Mutating a nanobody against a bacterial NAD-binding protein

The target is a bacterial NAD-binding protein, possibly a single domain of it: MVKLSGNFLIASVIESLGEAMALAEKGGIDRHQYLDILTSTLFGAPIYKTYGALIAERKFQPAGFAAPLGQKDIRLVLAAAEALQVPLPLASLLRDRFLSLLAHGGEELDWSAIGDLPGRDAGLDTITSASSHGFLSARENAR

The starting nanobody, numbered sequentially along its chain: EVQLVESGGGLVQAGGSLRLSCVASGIDVSDAFLAWYRQPPGNERDWVATIYKSVINYADSVKGRFTVSRDNAKNTLYLQMNSLEPEDTATYYCWDLFNFIWGQGTLVTVSS

The two are predicted to dock like this:
């Protein structure tokens, strides 16, 4: 239970960072500068620094924890939540994030790549954009 | 089964150096989200450093003195500790974030 719920929390951090960076970028703030502000003040914990850097730099390959493993953990946490009657709205959102990422060929990406999807949804230029084969090309170029 | 085994602790004079090892089994250190923590006598565990992919972070108290590295061939994580101070006295633990596994710890004592 601790491992499963902990990984749910990490995925939630990745999602919230992705959404916040997309918002800041649409508002005219450079996402690297935005991340520096957060991590030098209230959000200095290692998890924010690590995943914030991966999302800001779009460095999703090679995977440490691959996206299909993250999808599995979210599926398992939702099953446990149903059995215990604990509503997890954020886990339902994360399930759809992993479905979207994997549907666009993201199975070899680090699970932090779900943090790139909010920018795509907002019309920003990301490695997960709807440009056909650009998913792999953008990933290679961002190395 | 995931296991982490620390070694390399001991008694060292202030200003000295020590290298800690964390030998992993059941995971590849190259893919894992690993950390060093330390527990000073009578205190809570404090974060020291993390490593995940190419991203490495250090606590402010050890930045510039401590360095994390890997040896993938030996499946081992290292903590190189330089310019040791008496405040660095603690039991040092290796941690695997994704599996929630601690090592047993290795004691470092820094004498003045």
């Amino acid at each position: 239970m601790v491992k499963l719920s902990g990984n749910f929390l990490i995925a939630s951090v990745i999602e919230s960072l992705g959404e916040a960076m997309a918002l800041a970028e649409k508002g005219g703030i450079d996402r690297h500068q935005y991340l520096d502000i957060l991590t030098s003040t209230l959000f200095g914990a290692p998890i924010y620094k690590t995943y914030g850097a991966l999302i800001a730099e779009r460095k999703f390959q090679p995977a440490g924890f691959a996206a299909p493993l993250g999808q599995k953990d979210i599926r398992l946490v939702l099953a446990a939540a149903e059995a215990l009657q604990v509503p997890l709205p954020l886990a339902s959102l994360l399930r759809d994030r992993f479905l979207s990422l994997l549907a666009h060929g993201g199975e070899e990406l680090d699970w932090s790549a779900i943090g790139d999807l909010p920018g795509r949804d907002a019309g920003l230029d990301t490695i997960t954009s709807a440009s056909s084969h650009g998913f792999l090309s953008a990933r290679e170029n961002a190395r | 089964e995931v296991q982490l085994v620390e070694s390399g602790g001991g008694l060292v004079q202030a200003g000295g150096s020590l290298r800690l090892s964390c030998v992993a089994s059941g995971i590849d250190v190259s893919d894992a989200f690993l950390a060093w923590y330390r527990q000073p006598p009578g205190n809570e565990r404090d974060w020291v450093a993390t490593i995940y992919k190419s991203v490495i972070n250090y606590a402010d108290s050890v930045k510039g003195r401590f360095t994390v590295s890997r040896d993938n061939a030996k499946n081992t994580l290292y903590l190189q500790m330089n310019s040791l101070e008496p405040e660095d006295t603690a039991t040092y633990y290796c941690w695997d974030l994704f599996n929630f596994i601690w090592g047993q710890g290795t004691l470092v004592t820094v004498s003045s």

All structures and binding effects here are predictions from modelled interfaces, not measurements.

The first variant combines K53L in the nanobody's CDR2 with F98H in CDR3. K53 lies against target L54, G64 and D110 and hydrogen-bonds to the P62 backbone, while F98 touches target F65 and W111. Does it at least match the starting design, our baseline? Yes, it is predicted to surpass it. L53 rests on target A63 and G64, and H98 keeps F65 while hydrogen-bonding to Y51 and, through its backbone, N7. A ring that also makes polar contacts may suit this spot, but neither mutation can claim the credit alone. Both enter the baseline.

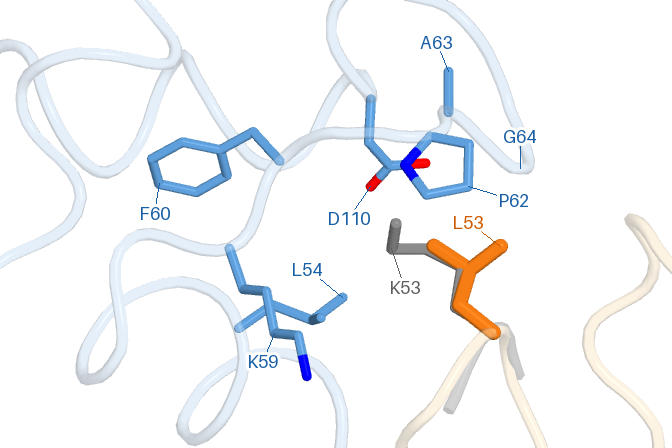
K53L near target L54, P62, A63, G64 and D110, with the old side chain gray, the new one orange and target residues blue. Only one of the repeated predictions is pictured each time, with dashes for its possible hydrogen bonds; the description keeps to bonds found in a majority of the models.

Next come Y52W in CDR2 and L97V in CDR3. Y52 nestles among target T50, Y51, L54, G64 and D110, hydrogen-bonding to D110 and the F65 backbone; L97 touches target I10 and I47. Is binding tightened or loosened? Greatly loosened, the prediction says. W52 loses those hydrogen bonds and the L54 contact, and V97 only grazes its neighbours. The larger ring may fit poorly, though the shorter valine could share the blame.

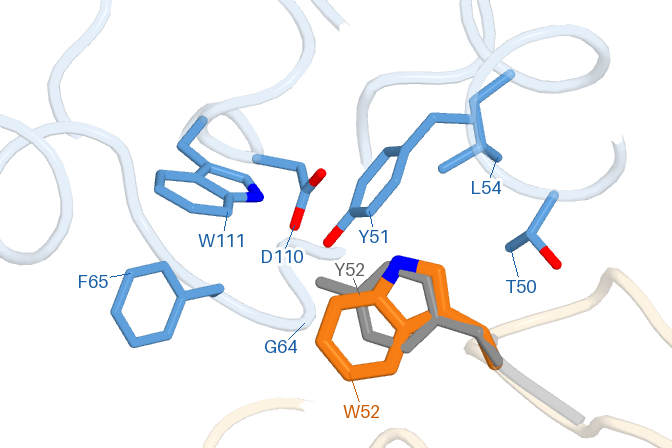
Y52W among target T50, Y51, L54, F65 and D110.

F33, in CDR1, lies against target T50 and Y51, and L53 against target A63 and G64. What happens with F33E and L53F? Predicted binding gets much weaker. E33 hydrogen-bonds to target Y51 but leaves T50, while F53 adds P62 and D110. Partly burying a charge where a ring once sat may cost more than these contacts repay.

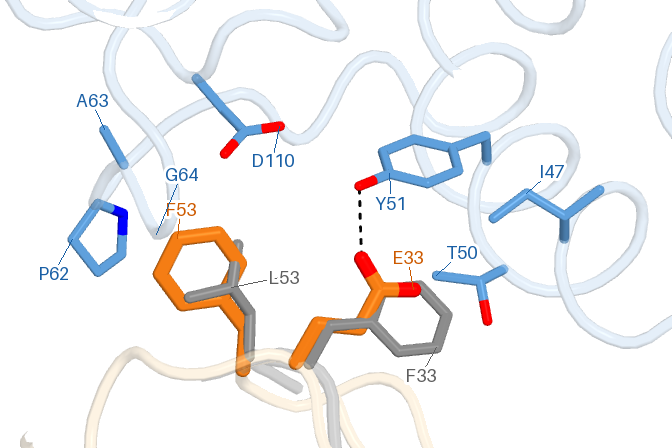
L53F and F33E, with target T50, Y51, P62, G64 and D110.

D31, in CDR1, touches target G64, and the binder's T50, in CDR2, touches target P46. Would the nanobody bind better or worse after D31T and T50P? Better, it is predicted. The new residues keep the same partners, framework W47 gains target K49, and L97 slips off target I47. The contacts do not readily explain the gain. Both mutations join the baseline.

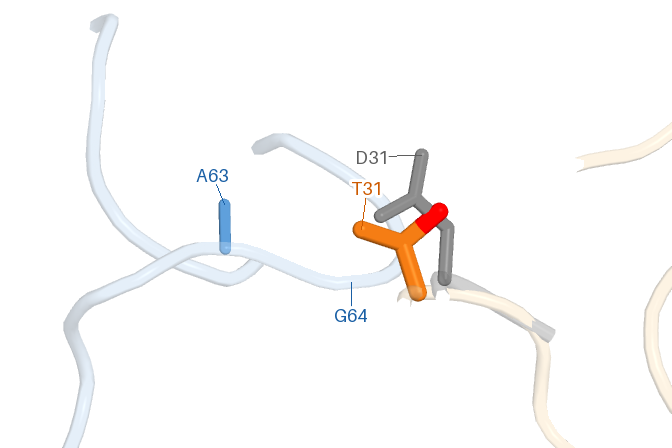
D31T beside target A63 and G64.

Y52F removes only the hydroxyl from the tyrosine that bonds to target D110 and the F65 backbone. Is the effect on affinity positive, negative or null? Negative, as computed. F52 keeps the tyrosine's packing partners but loses its hydrogen bonds, which suggests that the hydroxyl itself contributes.

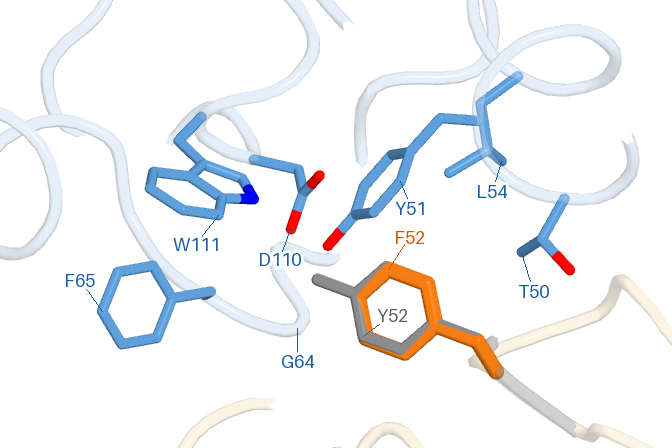
Y52F among target Y51, L54, F65 and D110.

Now Y52D replaces that tyrosine with a short acid, while L97F enlarges the leucine touching target I10. Does this variant retain less affinity than the baseline? Yes, far less is predicted. D52 touches only target T50, and F97 shifts to target P46 and I47. Aspartate probably leaves the tyrosine's space unfilled and may be repelled by D110, but the pair cannot tell us what L97F does alone.

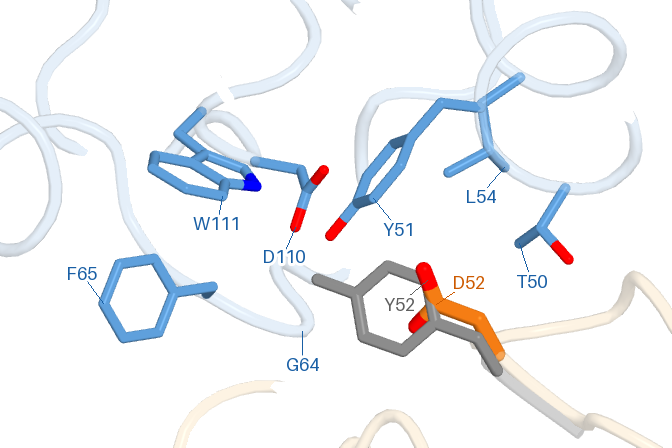
Y52D with target T50, Y51, F65 and D110.

F33M and Y52I remove the binder's rings that lie against target T50 and Y51, along with the hydroxyl bonded to D110. Does this variant measure up to the baseline? No, it is predicted to fall far short. The modelled complex is too uncertain for its contacts to be read. Perhaps greasy side chains alone cannot stand in for these rings.

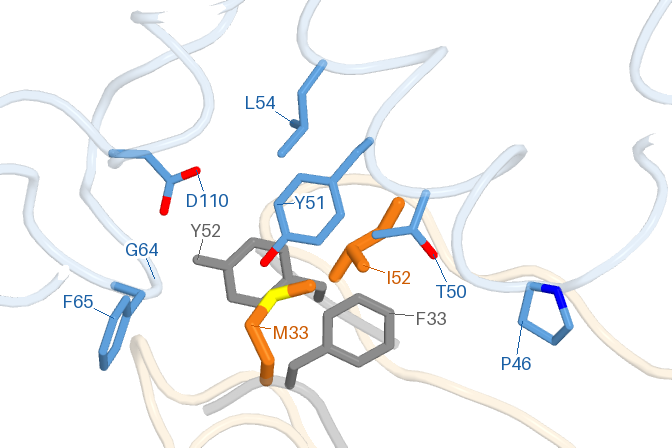
Y52I and F33M near target T50, Y51, L54 and D110.

With F33N alone, a small amide replaces the ring on target T50 and Y51. Does the grip tighten or loosen? It loosens sharply, by the look of the prediction. N33 hydrogen-bonds to the target's G64 backbone but abandons the ring's partners, and binder T31 and V55 lose contacts too. The phenylalanine seems to supply packing that a hydrogen bond cannot replace.

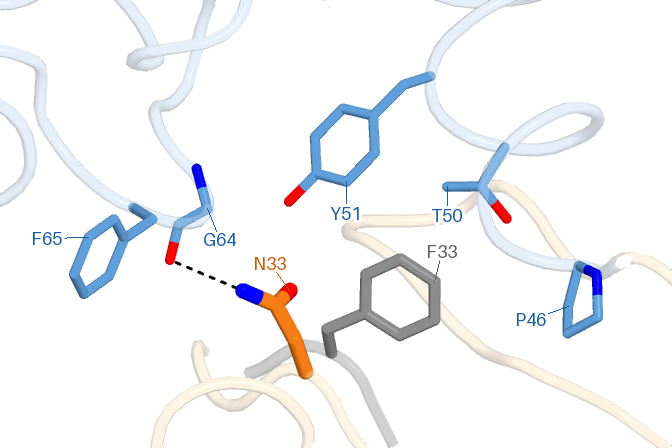
F33N with target T50, Y51 and G64.

Take F33M with F100L, where F33 touches target T50 and Y51, and F100, in CDR3, covers target K3, G6 and I10. What becomes of binding? It is expected to weaken greatly. M33 keeps its neighbours and adds target I47, L100 touches only V2 and K3, and H98 loses its backbone bond to N7. Flat rings may cover these helical surfaces better, though we cannot divide the loss between the mutations.

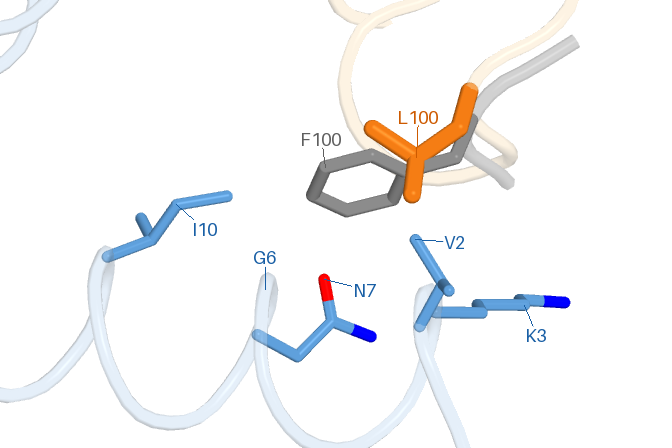
F100L beside target V2, K3, G6 and I10.

V55, in CDR2, touches target T50, A53 and L54. Is binding better or worse after V55F? Neither; it should be similar in the model. F55 gives up T50 and reaches target E57 and K59, apparently an even trade. The baseline keeps valine.

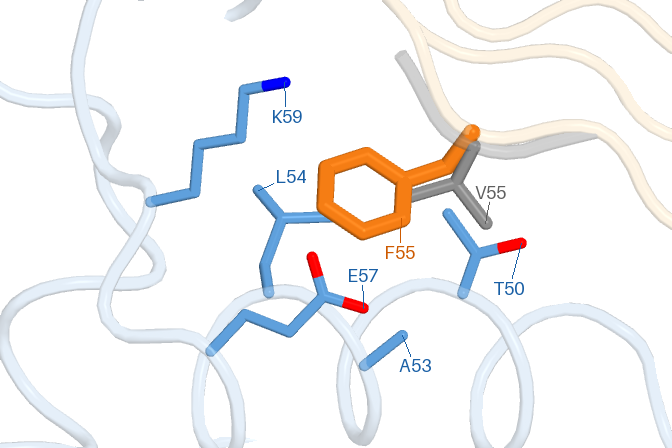
V55F with target T50, A53, L54, E57 and K59.

Now consider Y52I by itself, replacing the tyrosine that spans from target T50 to D110. Which way does affinity move, if at all? The predicted effect is strongly negative. I52 touches only target Y51 and L54 and makes no hydrogen bonds. Since Y52F cost less, the ring's shape and reach probably matter along with the hydroxyl.

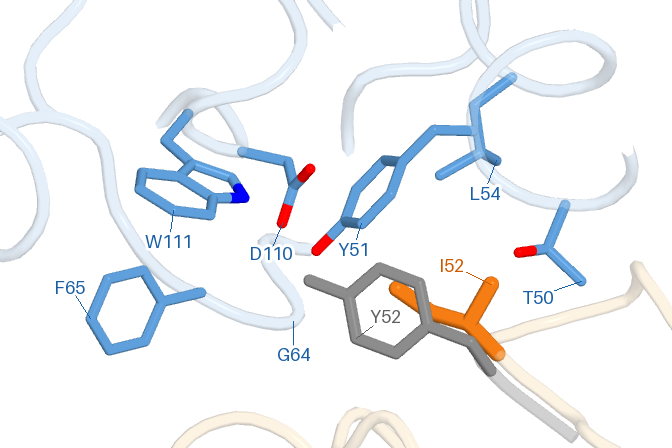
Y52I among target Y51, L54, F65 and D110.

Y52K puts a positive charge where the tyrosine bonds to target D110, and L53F enlarges the leucine on target A63 and G64. Does this pair hold less affinity than the baseline? Yes, much less, as modelled. K52 forms a salt bridge with D110 and hydrogen-bonds to target Y51, and F53 spreads onto L54, P62 and D110. Yet position 52 loses T50, G64 and the F65 backbone, so charge pairing seems a poor substitute for the tyrosine's fit, although F53 may also contribute.

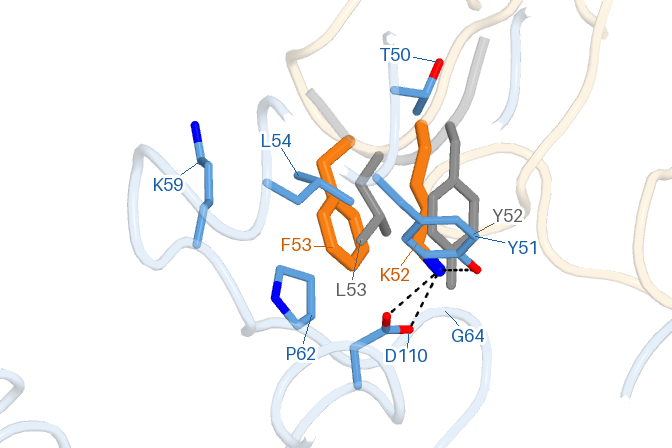
Y52K and L53F near target Y51, L54, P62 and D110.

L97 touches target I10, while H98 bonds to target N7 and Y51 and lies against F65 and W111. Is a variant with L97N and H98F at least as good as the baseline? Yes, it is predicted to roughly match it. N97 makes only glancing contact; F98 loses the Y51 bond, keeps the others and picks up I10. Either ring may serve at 98, or the changes may offset each other. Neither is carried forward.

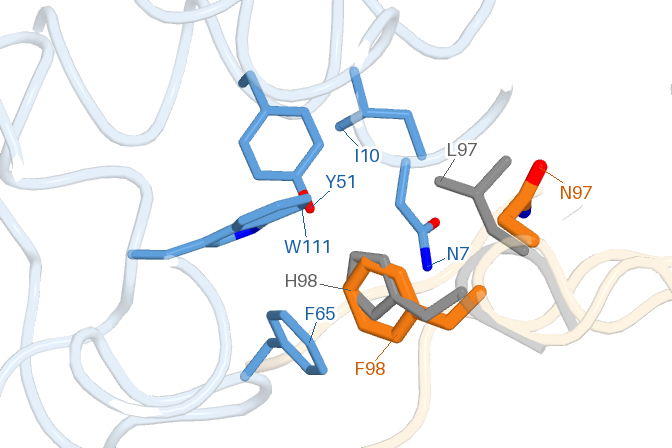
H98F and L97N with target N7, I10, Y51, F65 and W111.

What about L97F alone, replacing the leucine on target I10: is binding tighter or looser? Tighter, going by the prediction. F97 trades I10 for target P46 and I47, a nonpolar patch that its larger ring probably covers well. This points to Y52D as the trouble in their earlier pairing. L97F enters the baseline.

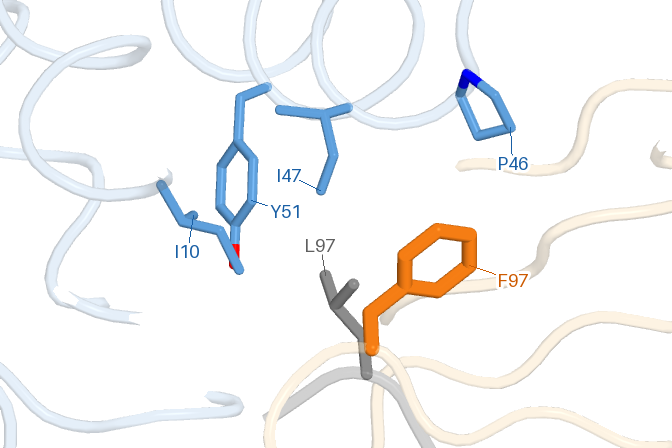
L97F with target I10, P46 and I47.

L53 rests on target A63 and G64, and V55 on target T50, A53 and L54. What happens if we enlarge both, with L53F and V55L? Predicted binding weakens. F53 adds target P62, but L55 keeps only L54, and binder T31 loses G64. Lost packing may be responsible; bulk at 55 is an unlikely explanation by itself, since phenylalanine was tolerated there.

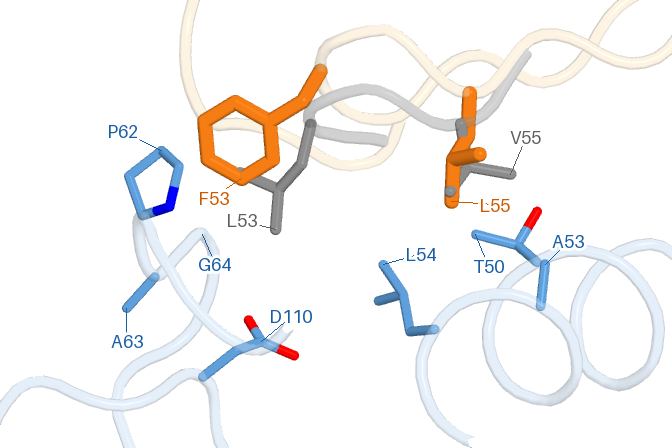
L53F and V55L near target T50, A53, L54, P62 and G64.

The best design carries D31T, T50P, K53L, L97F and F98H, and is predicted to bind far better than the start, with a confidently modelled interface: EVQLVESGGGLVQAGGSLRLSCVASGIDVSTAFLAWYRQPPGNERDWVAPIYLSVINYADSVKGRFTVSRDNAKNTLYLQMNSLEPEDTATYYCWDFHNFIWGQGTLVTVSS

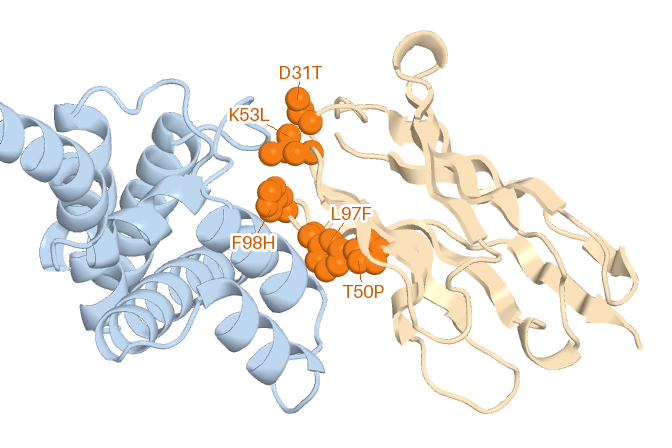
The final complex, with the target pale blue, the binder pale orange and the side chains that differ from the start as orange spheres.

So what does this target want? The predictions favor tyrosine at binder position 52, its ring against target T50, Y51 and L54 and its hydroxyl reaching D110 and the F65 backbone. They favor phenylalanine at 33, on target I47, T50 and Y51, and at 97, on target P46 and I47. With less certainty, since these were changed only in pairs, they favor threonine at 31, proline at 50, leucine at 53, a ring at 98 against target F65 and W111, and phenylalanine at 100 over target K3, G6 and I10. Position 55 accepts valine or phenylalanine.

They argue against replacing Y52 or F33, even for a new hydrogen bond or salt bridge, and give no support to phenylalanine at 53, though it was never tried alone.